Q: The target is a bacterial nuclear transport factor 2 family protein: MGGSYTMAFQDKTNELPSTIEAEQELRRINERWVAAVIGGDTATLDQLMADDCIFTYVLEGDDKTQFIRDIEAGDLKVDDLKRDNVEVRIYGSTGVLIALDTADWKYKGHYIKGHYRSMHVYSERDGIWQIVAIQSSPISMK

The starting nanobody, numbered sequentially like the target, is: QVQLVESGGGLVQAEGSLRLSCLVSGDTFDNYVMGWYRQAPGKQREFVARISTTGRLDYADSVRGRFTISKDNSKKTLYLQMGSLQPEDTAVYYCRLARRRVYWGQGTQVTVSS

A: All structures and binding outcomes here are computed predictions, not measurements.

Q: What does the first step, R100Y in the binder's CDR3, do?

A: Predicted affinity decreases sharply. The binder's Arg100 lies against the target's Asp62 and Asp63, forming a salt bridge with Asp62. The tyrosine variant cannot be placed reliably, so its contacts are unknown, but losing a positive charge beside this acidic loop is a likely cause. The starting design remains the current lead.

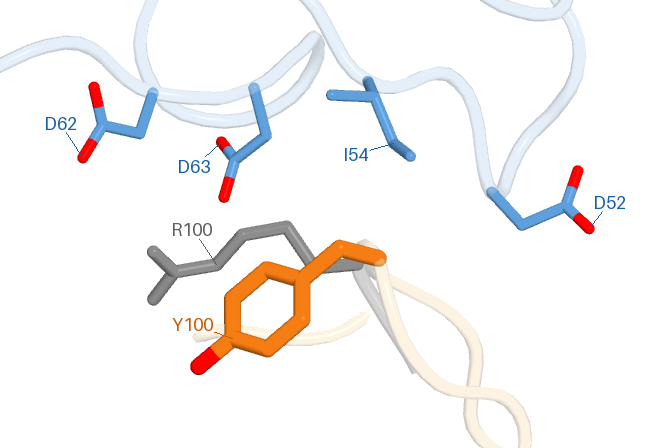
R100Y, with the old side chain in gray, the new one in orange, and target residues Asp52, Ile54, Asp62 and Asp63 in blue. The close-ups each come from a single predicted structure, whose polar contacts are dashed; some don't hold up in repeat predictions, and the text doesn't count them.

Q: And R99I, next door?

A: The modelled interaction gets much weaker. The binder's Arg99 rests against the target's Asp63 and Thr65 and pairs with Asp63, despite the like charge of target Arg69 nearby. Isoleucine yields no dependable model, perhaps because it offers the aspartate neither a charge nor a hydrogen bond.

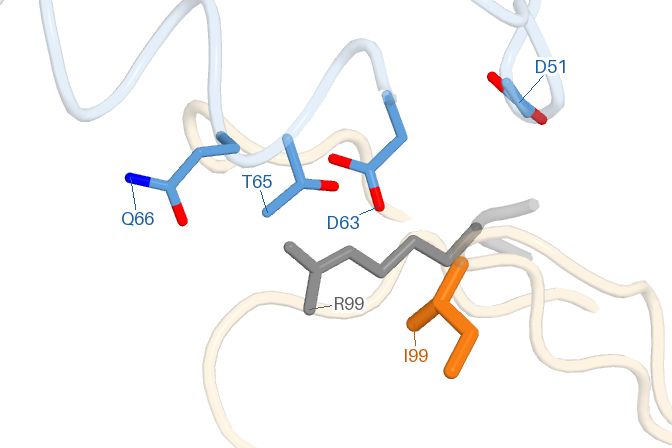
R99I with target residues Asp63, Thr65 and Gln66.

Q: What about R50K in CDR2 together with A98N in CDR3?

A: The pair is computed to be unfavorable. The binder's Arg50 forms salt bridges with target Asp46 and Asp51, while lysine keeps only Asp51. Binder Ala98 sits against Asp51, whereas asparagine just grazes it and target Asp52. The binder's Arg96 also loses its bridge to Asp51. New hydrogen bonds from binder Ser52 and Thr54 to Asp46 apparently do not compensate, and neither swap can be blamed alone.

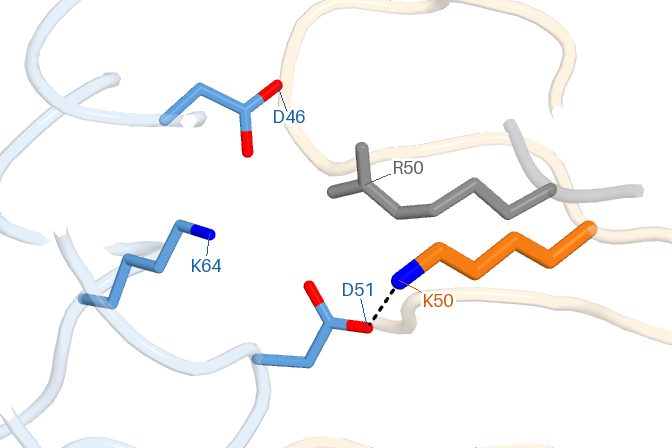
R50K with target residues Asp46, Asp51 and Lys64.

Q: How does R50L fare by itself?

A: It is predicted to bind far more weakly, with no trustworthy placement. Leucine cannot replace the arginine's bridges to target Asp46 and Asp51, which probably matter more than any relief from repulsion by target Lys64.

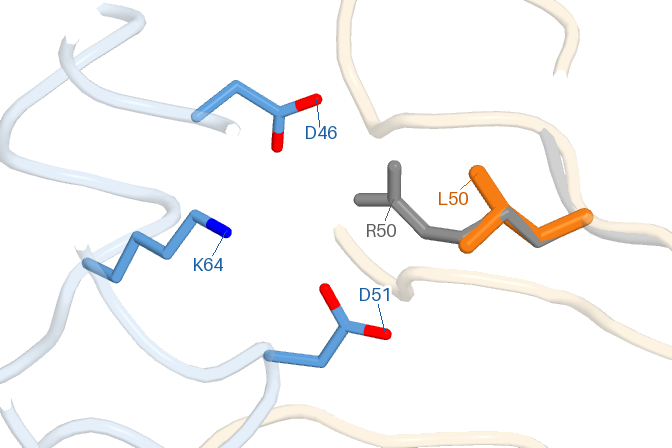
R50L laid onto the earlier design's pose, with target residues Asp46, Asp51 and Lys64.

Q: Suppose R50Y is combined with R100E?

A: Predicted affinity falls steeply, and the arrangement of the complex becomes uncertain. The arginines that bridge to target Asp46, Asp51 and Asp62 are gone, and glutamate would bring a negative charge to an acidic loop. Either swap could contribute.

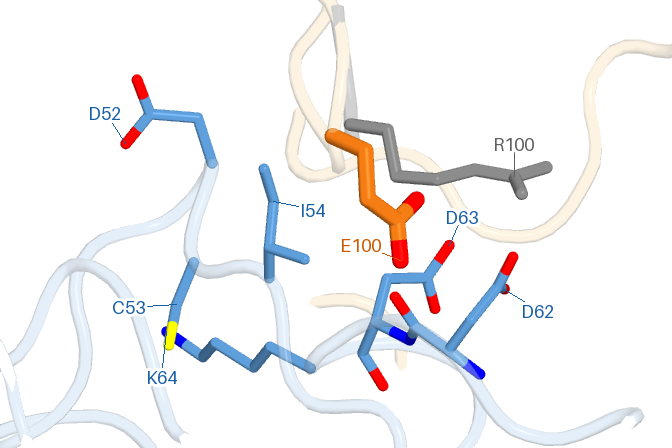
R100E laid onto the earlier design's pose, with target residues Ile54, Asp62 and Asp63.

Q: What happens with T53H in CDR2?

A: Predicted affinity is essentially unchanged, and the swap is not kept. The binder's Thr53 touches Thr65 on a target helix. Histidine retains that contact, hydrogen-bonds to Thr65 and reaches target Lys64, so added contacts need not mean a better design.

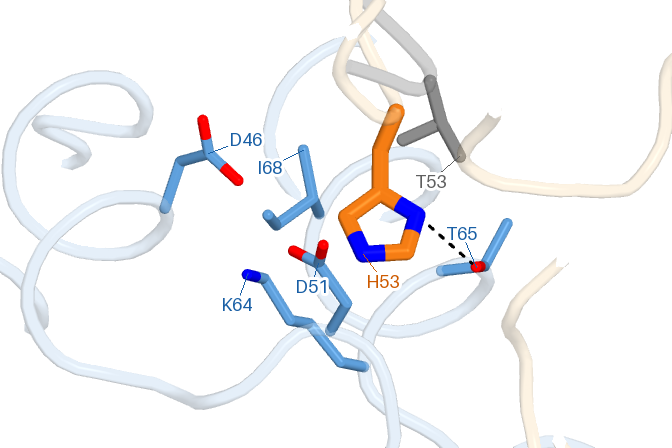
T53H with target residues Lys64, Thr65 and Ile68.

Q: Back in CDR3, what does R99Y do?

A: The modelled interaction is about as strong as before, so the current lead stays. Tyrosine still lies along target Asp63 and Thr65, and a hydrogen bond to Asp63 replaces the salt bridge. Its hydroxyl may supply what isoleucine lacks.

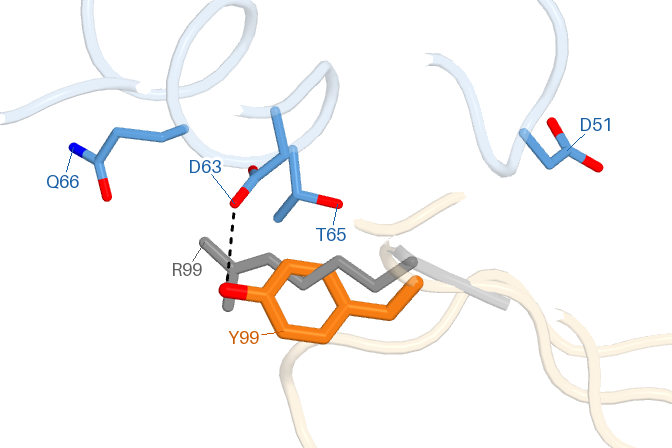
R99Y with target residues Asp63, Thr65 and Gln66.

Q: And T54R in CDR2?

A: This variant is predicted to bind more weakly. The binder's Thr54 touches target Glu72, so a positive charge looks suitable, yet the arginine variant has no reliable placement. The contacts do not explain this, though arginine may be too bulky here.

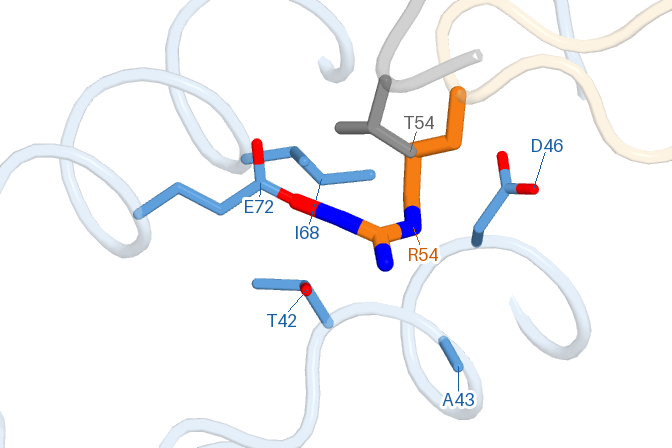
T54R with target residues Thr42, Asp46, Ile68 and Glu72.

Q: How does R99K compare with the current lead?

A: Predicted affinity decreases. Lysine stays against target Asp63 and Thr65 but loses the salt bridge to Asp63. Taken with tyrosine and isoleucine, this suggests that a well-placed polar bond to Asp63 matters more than positive charge alone.

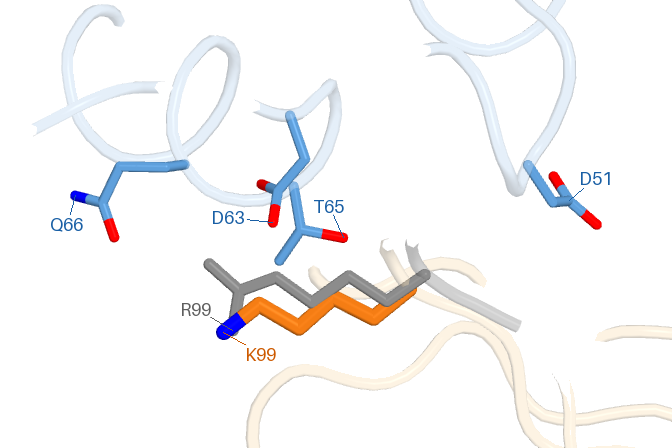
R99K with target residues Asp63, Thr65 and Gln66.

Q: What comes of V33R in CDR1?

A: It is computed to be highly unfavorable. The binder's Val33 nestles against target Asp51, and arginine leaves the binding geometry unresolved. Binder Arg50 and Arg96 already pair with that aspartate, so another long, positive side chain may crowd and repel them.

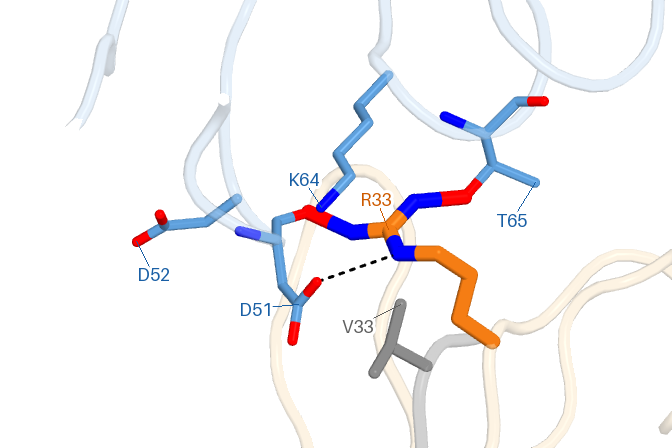
V33R with target residues Asp51, Asp52 and Lys64.

Q: What comes of D58S in CDR2?

A: Predicted affinity increases, and this becomes the current lead. The binder's Asp58 sits near the similarly negative target Asp46, while serine makes no lasting contact with the target. The gain probably comes from removing repulsion.

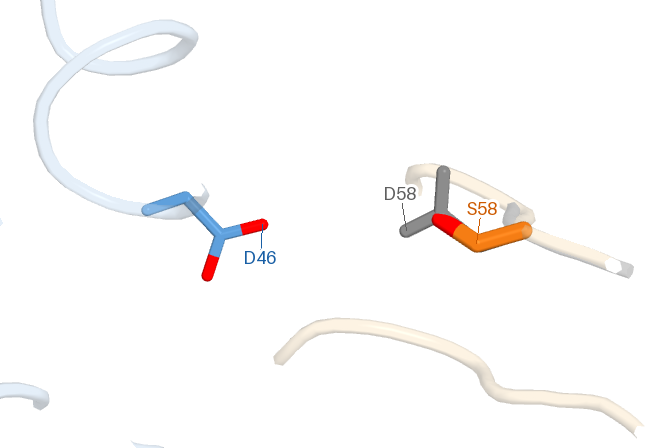
D58S with target residue Asp46.

Q: With D58S carried forward, what does T54D do?

A: The modelled interaction gets weaker. In the current lead, binder Thr54 only brushes target Ile68 and Glu72. Aspartate comes up against Glu72, and bringing those negative charges together is the likely cost.

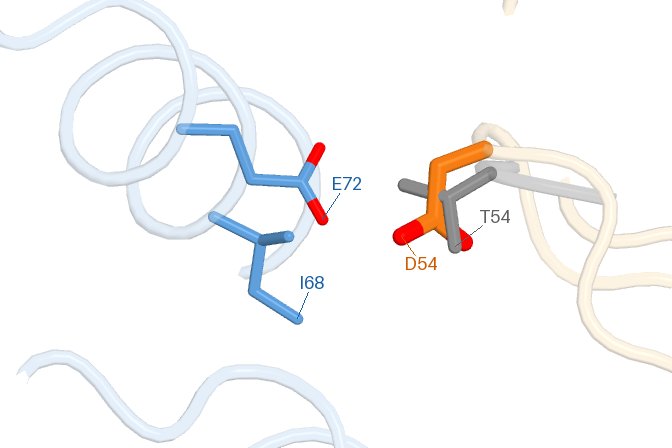
T54D with target residues Ile68 and Glu72.

Q: And R56E in the same loop?

A: The swap is computed to be unfavorable. The binder's Arg56 now has only glancing contact with target Ala43 and Asp46, and glutamate holds no steady contact at all. Even a loosely placed positive charge may help near this acidic surface, where a negative one would be repelled.

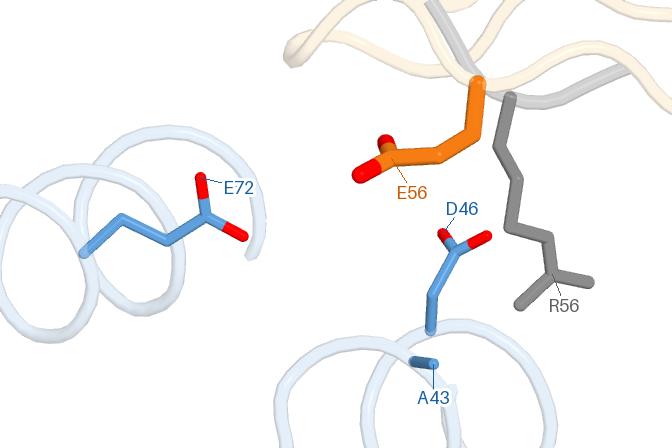
R56E with target residues Ala43, Asp46 and Glu72.

Q: How does the step to V102F in CDR3 turn out?

A: The variant is predicted to bind more tightly and takes over as the current lead. Valine and phenylalanine both lie against target Asp52, but the larger ring may cover it better. Binder Arg96 also no longer sits close to target Arg125, which could ease repulsion.

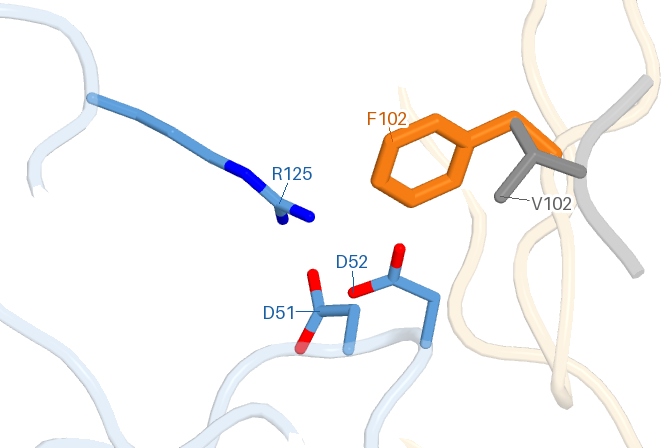
V102F with target residues Asp51, Asp52 and Arg125.

Q: On top of D58S and V102F, what about R101L?

A: Predicted affinity drops. The binder's Arg101, in CDR3, only skims target Asp52, and leucine makes no persistent contact. So light a touch explains little, although longer-range attraction to the acidic surface may be lost.

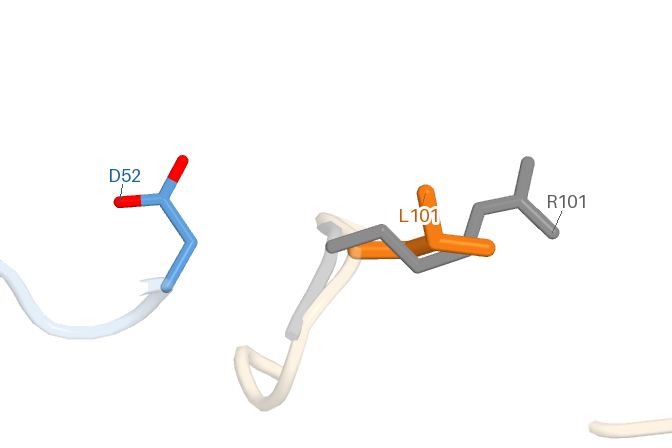
R101L with target residue Asp52.

Q: What does R99Y do in this background?

A: Here it is predicted to bind more weakly. Tyrosine again trades the salt bridge with target Asp63 for a hydrogen bond and stays against target Thr65, which gains a backbone hydrogen bond with binder Asn31. These contacts do not show why a previously neutral swap now carries a cost, but the result warns that tolerance can depend on the rest of the design.

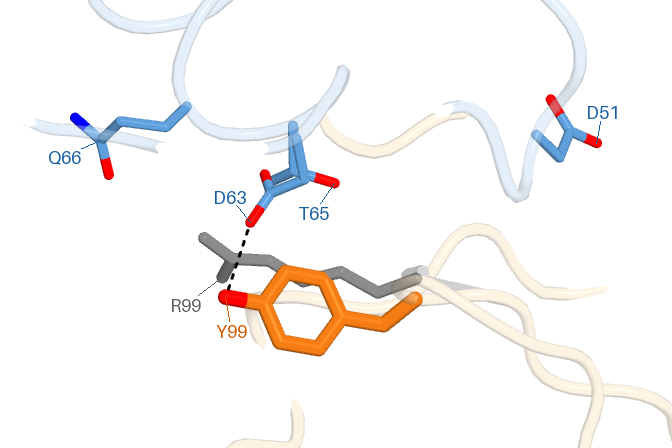
R99Y with target residues Asp51, Asp63 and Thr65.

Q: What about N31S in CDR1 together with T54S in CDR2?

A: The modelled interaction gets stronger, and both swaps join the current lead. Binder Asn31 hydrogen-bonds to target Arg69, whereas Ser31 has a backbone hydrogen bond with target Thr65. Binder Ser54 hydrogen-bonds to target Glu72, which threonine simply rests against. Small polar residues may fit this helix better, but the step does not separate their contributions.

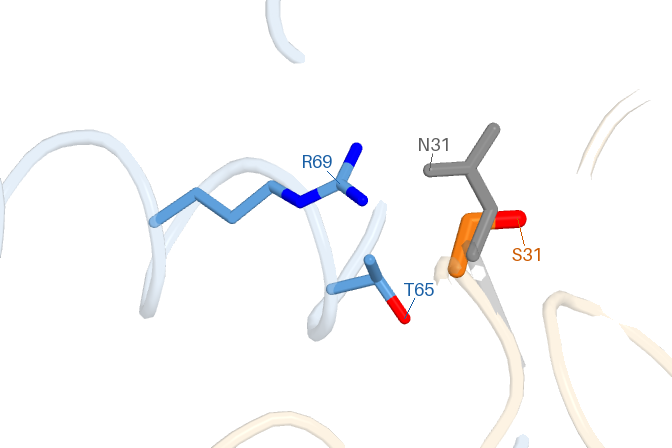
N31S with target residues Thr65 and Arg69.

Q: And R100T in CDR3?

A: There is a large decrease in predicted affinity, so the swap is dropped. In the current lead, binder Arg100 lies across target Ile54 and Asp63, forms a salt bridge with target Asp62 and hydrogen-bonds to its backbone. Threonine keeps only the contact with Asp63, presumably because it lacks both the reach and the charge.

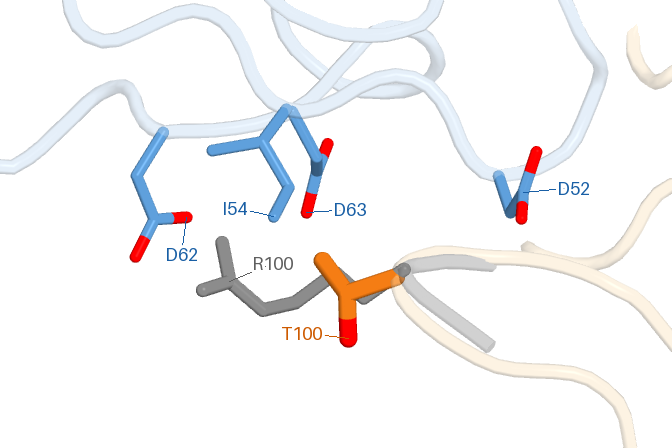
R100T with target residues Ile54, Asp62 and Asp63.

Q: Which design comes out best overall?

A: The one carrying N31S, T54S, D58S and V102F, which is predicted to bind far more tightly than the start: QVQLVESGGGLVQAEGSLRLSCLVSGDTFDSYVMGWYRQAPGKQREFVARISTSGRLSYADSVRGRFTISKDNSKKTLYLQMGSLQPEDTAVYYCRLARRRFYWGQGTQVTVSS

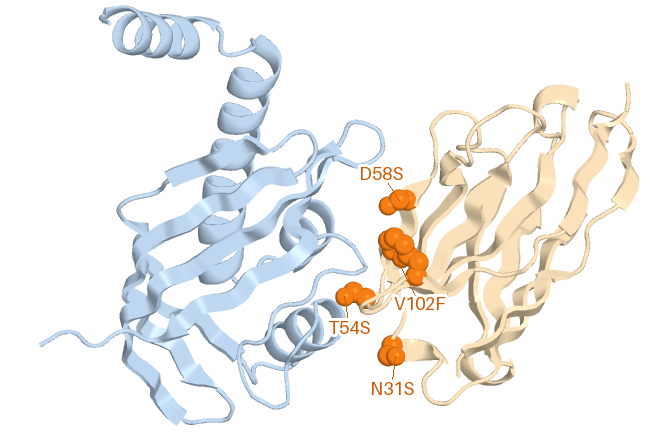
The whole final complex, with the target in pale blue, the binder in pale orange and the side chains that differ from the start as orange spheres.

Q: So what does this target want from a binder?

A: The predictions favor well-placed arginines against a largely acidic surface. Binder Arg50 pairs with target Asp46 and Asp51, and binder Arg100 with target Asp62, and every variant replacing either fares worse. Binder Arg96 also bridges to Asp51, though it is never swapped. Binder position 99 appears to need a polar bond to target Asp63, with arginine the most dependable choice, and the binder's Arg56 and Arg101 are preferred to the replacements tried.

Around that core, the models favor an uncharged serine at binder position 58, phenylalanine at 102, and serines at 31 and 54 taken as a pair. They disfavor acidic side chains near target Asp46 or Glu72, and shorter or hydrophobic replacements for the bridging arginines. They also disfavor adding arginine at binder positions 33 and 54, where compact side chains seem to fit better despite the acidic neighbors on the target.